The starting design was a 93-residue helical minibinder set against a STAS domain-containing protein from Nevskiaceae; the target sequence may cover just one domain of that protein. All structures and outcomes here were computed rather than measured, so every statement about binding is a prediction from a modeled interface.

Target: MTAKTQLTGELTQQRVPELLTQIGTLAAATEIDLSGVTRTDSAGLALLLEISRRSHHRPVRFVRAPEQLRALAQFFGIAALLRLT

Starting design: SIEDKIEELFEALREGDVDKIEEILDELEEVKKKNPQQKGKLKLLMALALIKVMKMDDKKDKKRLEKKFKKILGDDFDEYKDFIEELEEEANN

Structure prediction before any mutation:
Amino acid sequence: MTAKTQLTGELTQQRVPELLTQIGTLAAATEIDLSGVTRTDSAGLALLLEISRRSHHRPVRFVRAPEQLRALAQFFGIAALLRLT
Amino acid sequence: SIEDKIEELFEALREGDVDKIEEILDELEEVKKKNPQQKGKLKLLMALALIKVMKMDDKKDKKRLEKKFKKILGDDFDEYKDFIEELEEEANN
């Protein structure tokens, strides 16, 4: 079982369909490292919310989120929901 | 494109322009029908937009817009609404 994983590159509308095919693996992780994410848009943020929804009973920890991602999460009012502290 | 419509939606949400939000939601319902291959992405983006709607102060506007979201999200609407409400309670503690 994968306990820790990392997302790298763009977390954007173009990439969301590919990542959705992996959603079960992502939601099964205990931790997802976001330090390699280079750009995020609203679709990418929505994907993180879906990961949180699927792992609600044992929430995935999102760690090392870049500032651009944190600012976008704050704009949508979900930084606390995603536990991006 | 669906991406352009979603960007317009989030701008309208930021401005609080309820009439424009409704117009865009009607367009997105048509996009959903014509692009079933994108319904997963649309569902995620609509769930994110629903967070903004559920935080609106005006109960009449909120209820009006939630009806549109329910038409687009179908059976998933109640699941997303319940999840968002539950998470907001946890986040506020």

The binder lay on a mostly helical face of the target. From its helix 3, L44, L45, L48 and I51 covered a largely nonpolar patch that included the target's L20, A43, A46, L47, L49 and I78, while K52 and K55 hydrogen-bonded to the target backbone at F75 and G77. From helix 1, E3 touched the target's Q13 and F10 its F76. From helix 5, Y80, F83, L87 and E90 reached a stretch that included the target's E50, R53, L81 and R83.

The first round paired I2V with E3N, and the predicted result was a gain in affinity. Position 2 of helix 1 made no lasting contact with the target as either residue, and N3 rested on the target's Q13 just as E3 had. A neutral amide may suit a neighboring glutamine better than a longer acid does, but the mutations came together and neither can take the credit. Both entered the current lead.

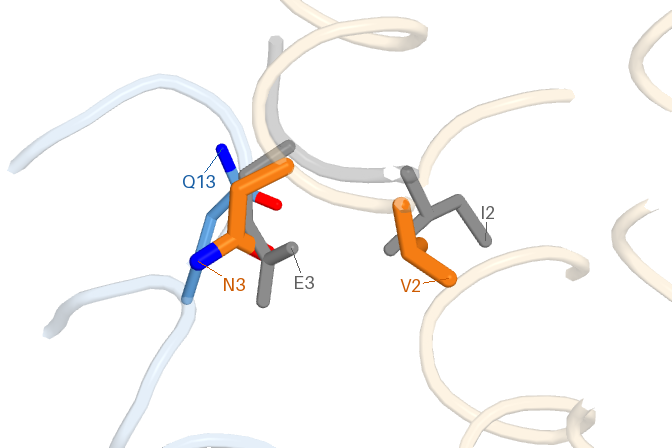
E3N and I2V near the target's Q13, with old side chains in gray, new ones in orange and target residues in blue. The close-ups each come from a single predicted structure, whose polar contacts are dashed; only those that persist from model to model count as bonds in the text.

The variant with E7D and F83K, scored against the target, showed a large loss in predicted affinity. The binder's E7 had only grazed Q13, whereas F83, on helix 5, had lain across the target's L49, S52, R53 and H56. Afterward the binder could not be placed with confidence. Trading an aromatic ring for a positive charge beside a leucine and an arginine is the likelier cause, though it was not tested alone.

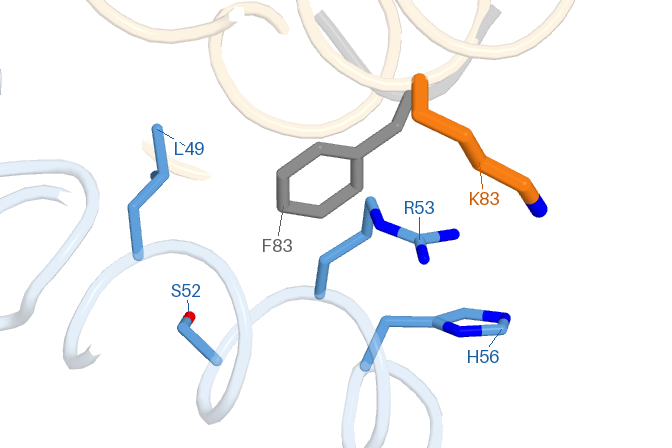
F83K with the target's L49, S52, R53 and H56.

Modeling suggested that, upon E7L, the binder lost affinity. The glutamate's faint touch on the target's Q13 disappeared, and the leucine found no stable partner. So small a change in contacts does not explain the loss well.

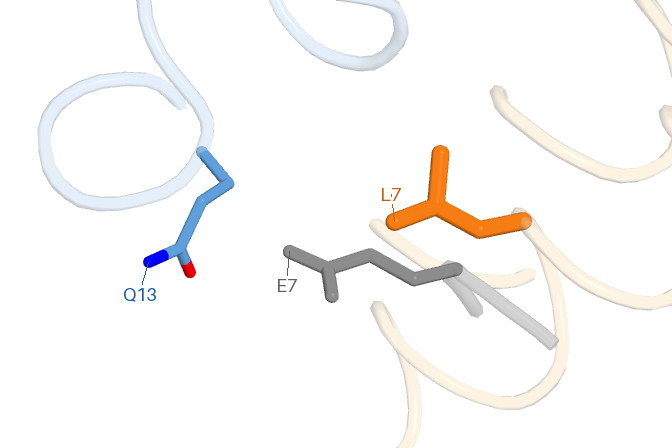
E7L beside the target's Q13.

The binder bearing L45F was predicted to fall far short of the current lead. This helix 3 leucine had fitted against the target's S42 and A43, and with phenylalanine no reliable binding pose emerged. Small residues let a helix approach closely, so there was probably no room for a rigid ring.

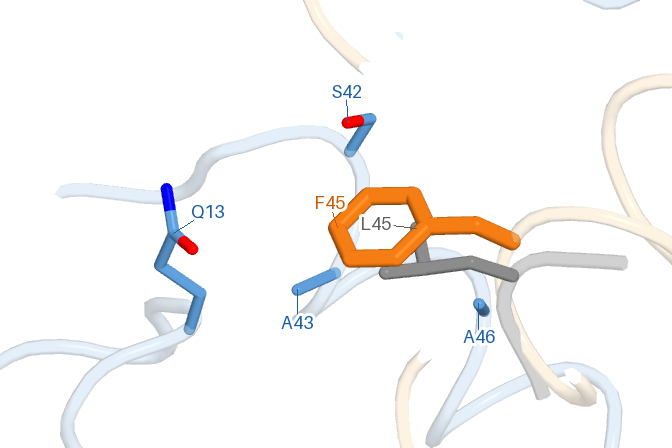
L45F among the target's Q13, S42, A43 and A46.

Next came N3H with F10M, for a predicted loss in affinity. H3 still touched the target's Q13, and M10 still touched its F76. A flexible methionine may pack less well against an aromatic ring than phenylalanine does, but the unchanged partners leave the cause open.

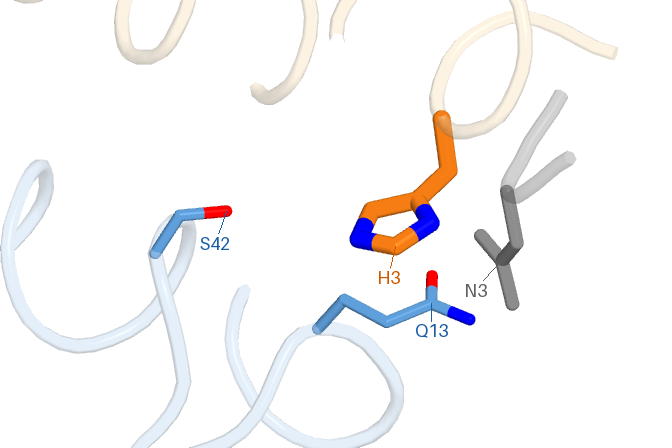
N3H with the target's Q13 and S42.

Scored against the target, L48F also gave lower predicted affinity. In the middle of helix 3, the leucine had met the target's S42, A46 and F76, and the ring additionally reached the target's L45 and I78. Meanwhile the binder's L44 lost A46 and its K52 lost F76. The extra bulk seems to have displaced its neighbors, a reminder that one residue can touch more while the whole fits worse.

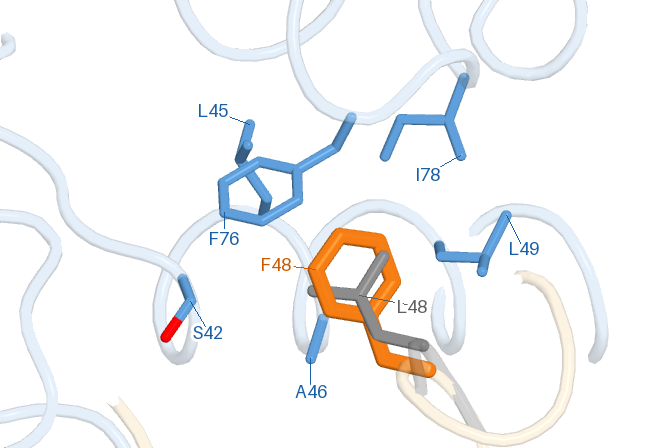
L48F amid the target's S42, L45, A46, L49, F76 and I78.

Upon Y80Q, the modeled binder lost affinity. The helix 5 tyrosine had hydrogen-bonded to the target's E50 and packed against R53. Glutamine lost the bond and barely reached R53, and a new contact between the binder's A91 and the target's L81 did not compensate. Tyrosine presumably suits this site because it offers both a flat face for arginine and a hydroxyl for glutamate.

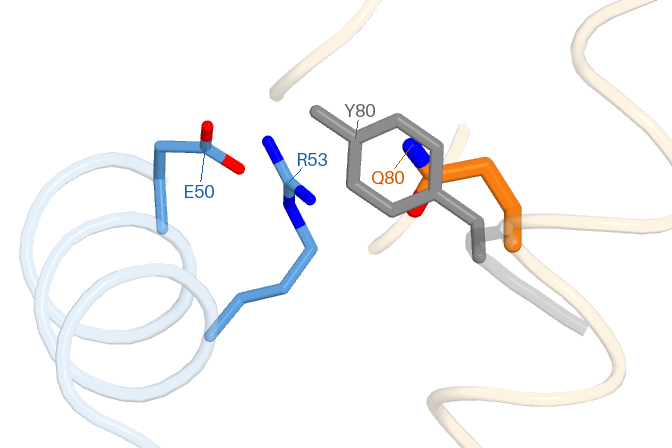
Y80Q with the target's E50 and R53.

The binder bearing K52L outperformed the current lead in predicted affinity. In that lead, this helix 3 lysine packed against the target's F76 without the backbone hydrogen bond seen at the start. Leucine kept the packing, and elsewhere the binder's N3 gained a backbone hydrogen bond with Q13. An uncharged, nonpolar side chain is plausibly the better neighbor for a phenyl ring. L52 was carried forward.

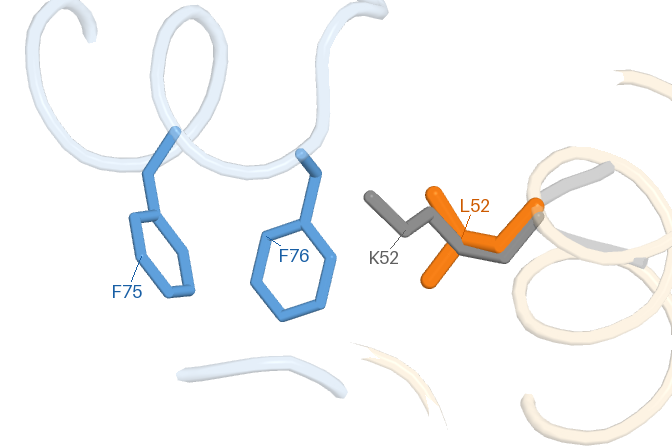
K52L beside the target's F75 and F76.

With I51L, the prediction was a gain in affinity. Isoleucine, on helix 3, had contacted the target's L49 and I78; leucine held both and also reached L81. The two are the same size, but leucine branches farther from the backbone, which apparently filled this hydrophobic patch better. L51 joined the lead.

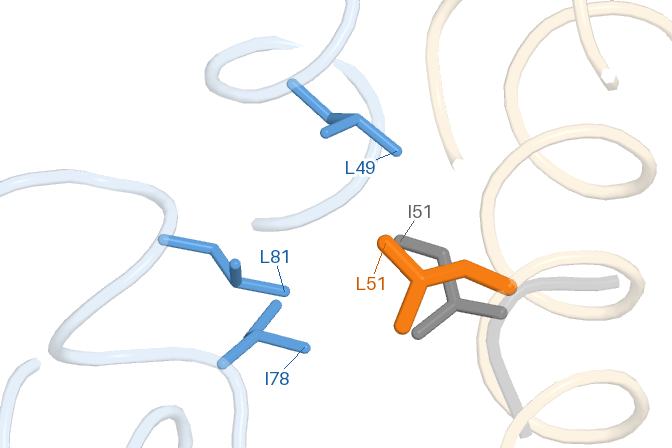
I51L against the target's L49, I78 and L81.

Y80T, scored against the target, showed a large predicted loss in affinity. Threonine kept neither the bond to the target's E50 nor the packing on R53, and the binder's L45 lost contact with A46. A hydroxyl on so short a side chain probably cannot span the gap. As with glutamine, polarity alone did not replace tyrosine's reach and ring.

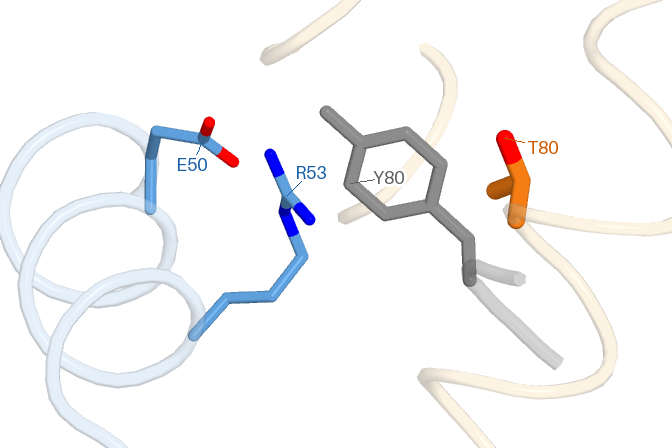
Y80T with the target's E50 and R53.

Modeling suggested that the binder kept about the same affinity upon D76E. Neither acid at this helix 5 position made steady contact with the target, and the charge was unchanged. The lead retained D76.

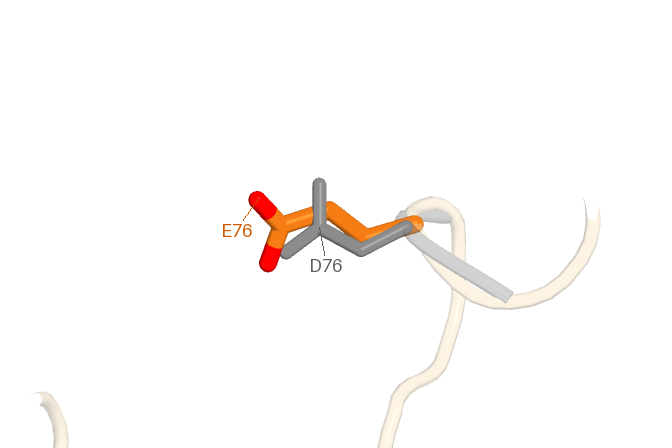
D76E, with no target residue close enough to be drawn.

The binder bearing K41V and L48V was predicted to perform far below the current lead. K41, on helix 3, had hydrogen-bonded to the target's Q13 and packed against Q13 and P17, whereas valine touched V16 and P17. At position 48, leucine's contacts with the target's S42, A46 and L49 shrank to A46 alone. The binder's N3 and I6 also let go of Q13. Both the polar anchor and the central packing had eroded, and this round could not apportion the blame.

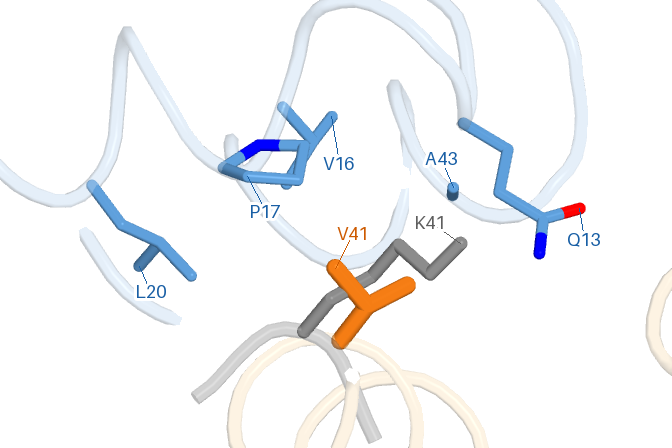
K41V near the target's Q13, V16, P17, L20 and A43.

K41L by itself led to a predicted loss in affinity. Like valine, leucine packed against the target's V16 and P17 and gave up Q13, and the binder's L45 lost A46. Added nonpolar contact did not appear to repay the loss of lysine's hydrogen bond.

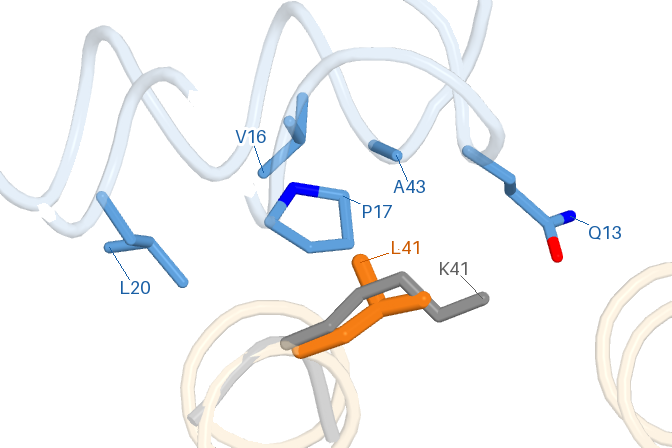
K41L near the target's Q13, V16, P17, L20 and A43.

R14K, scored against the target, left predicted affinity essentially unchanged. The helix 1 arginine had leaned on the target's F75, and lysine touched both F75 and F76. Either long, positive side chain seemed able to lie along these rings, and R14 stayed.

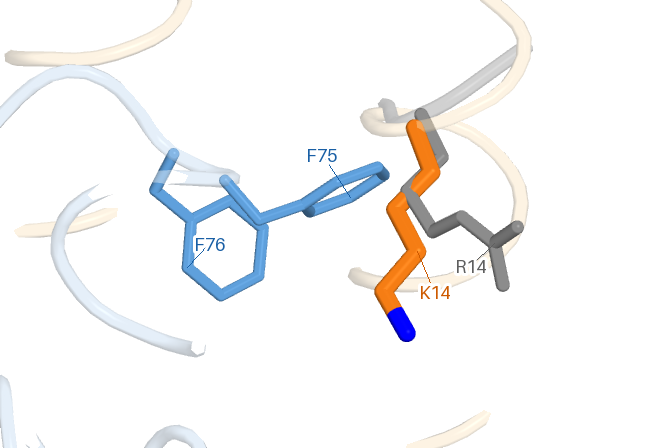
R14K beside the target's F75 and F76.

When R14K and K41L were combined, the model suggested that the binder lost affinity. K14 kept the contact with the target's F75. L41 again exchanged Q13 for V16 while holding P17, and N3 lost its backbone hydrogen bond with Q13. Given how each mutation had fared alone, K41L was the probable cause.

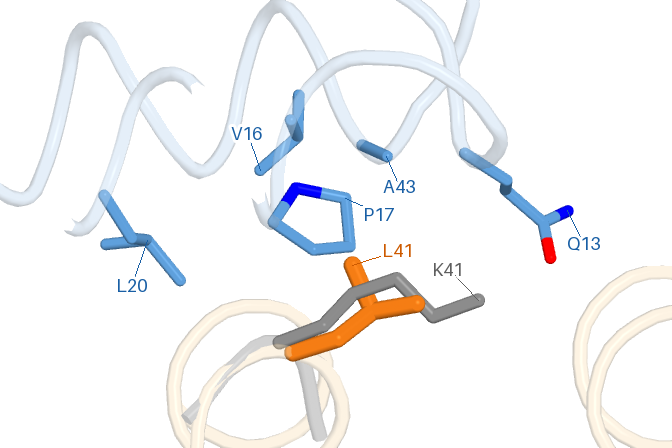
K41L, made together with R14K, near the target's Q13, V16, P17, L20 and A43.

The binder bearing E79D and E88L, both on helix 5, was predicted to outperform the current lead. The shorter D79 gave up a salt bridge to the target's R53, while L88 packed against the target's L81, which E88 had only brushed. Leucine against leucine is an attractive explanation, but neither mutation was isolated. Both were kept.

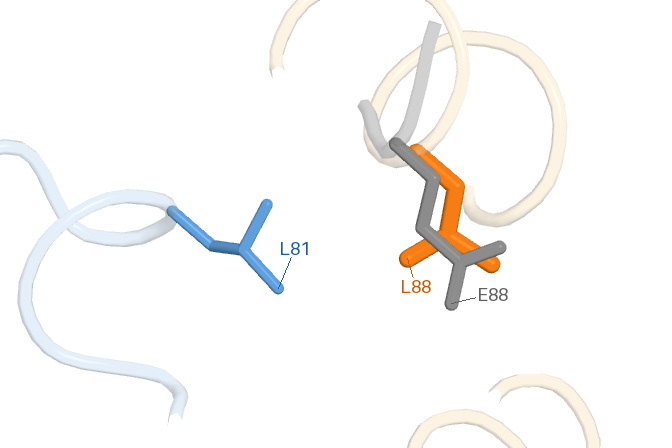
E88L beside the target's L81.

That variant was the best overall. It carried I2V, E3N, I51L, K52L, E79D and E88L, had a confidently modeled interface, and was predicted to bind far better than the starting design.

Final design: SVNDKIEELFEALREGDVDKIEEILDELEEVKKKNPQQKGKLKLLMALALLLVMKMDDKKDKKRLEKKFKKILGDDFDDYKDFIEELLEEANN

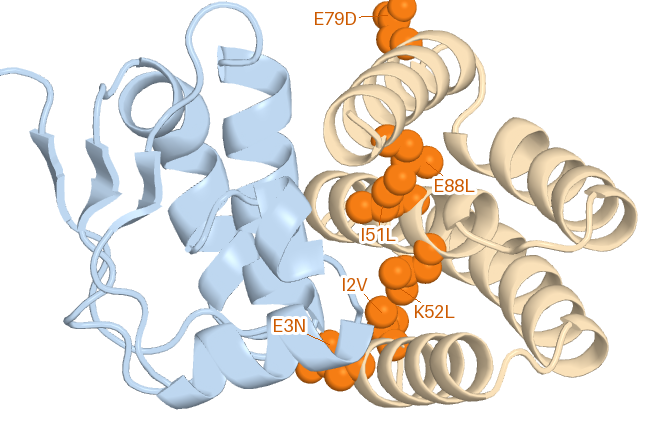
The final complex, with the target in pale blue, the binder in pale orange and the side chains that differ from the start as orange spheres.

For this target, the predictions favor a leucine-rich helix 3, with binder positions 44, 45 and 48 around the target's A46, position 51 against L49 and L81, and position 52 against F76. Fit appears to matter more than bulk: phenylalanine fared worse at 45 and 48, as did the variant containing valine at 48. On helix 5, they favor tyrosine at 80 for the target's E50 and R53 and, less certainly, phenylalanine at 83 and leucine at 88 alongside L87.

At the edge of the site, the models favor keeping the target's Q13 engaged by lysine at binder position 41, probably helped by asparagine at 3. Position 14 accepted either arginine or lysine, and 76 either acid. The changes to avoid are rings in the close-packed center of helix 3, smaller polar residues at 80, leucine at 7, nonpolar replacements for K41 and probably a positive charge at 83.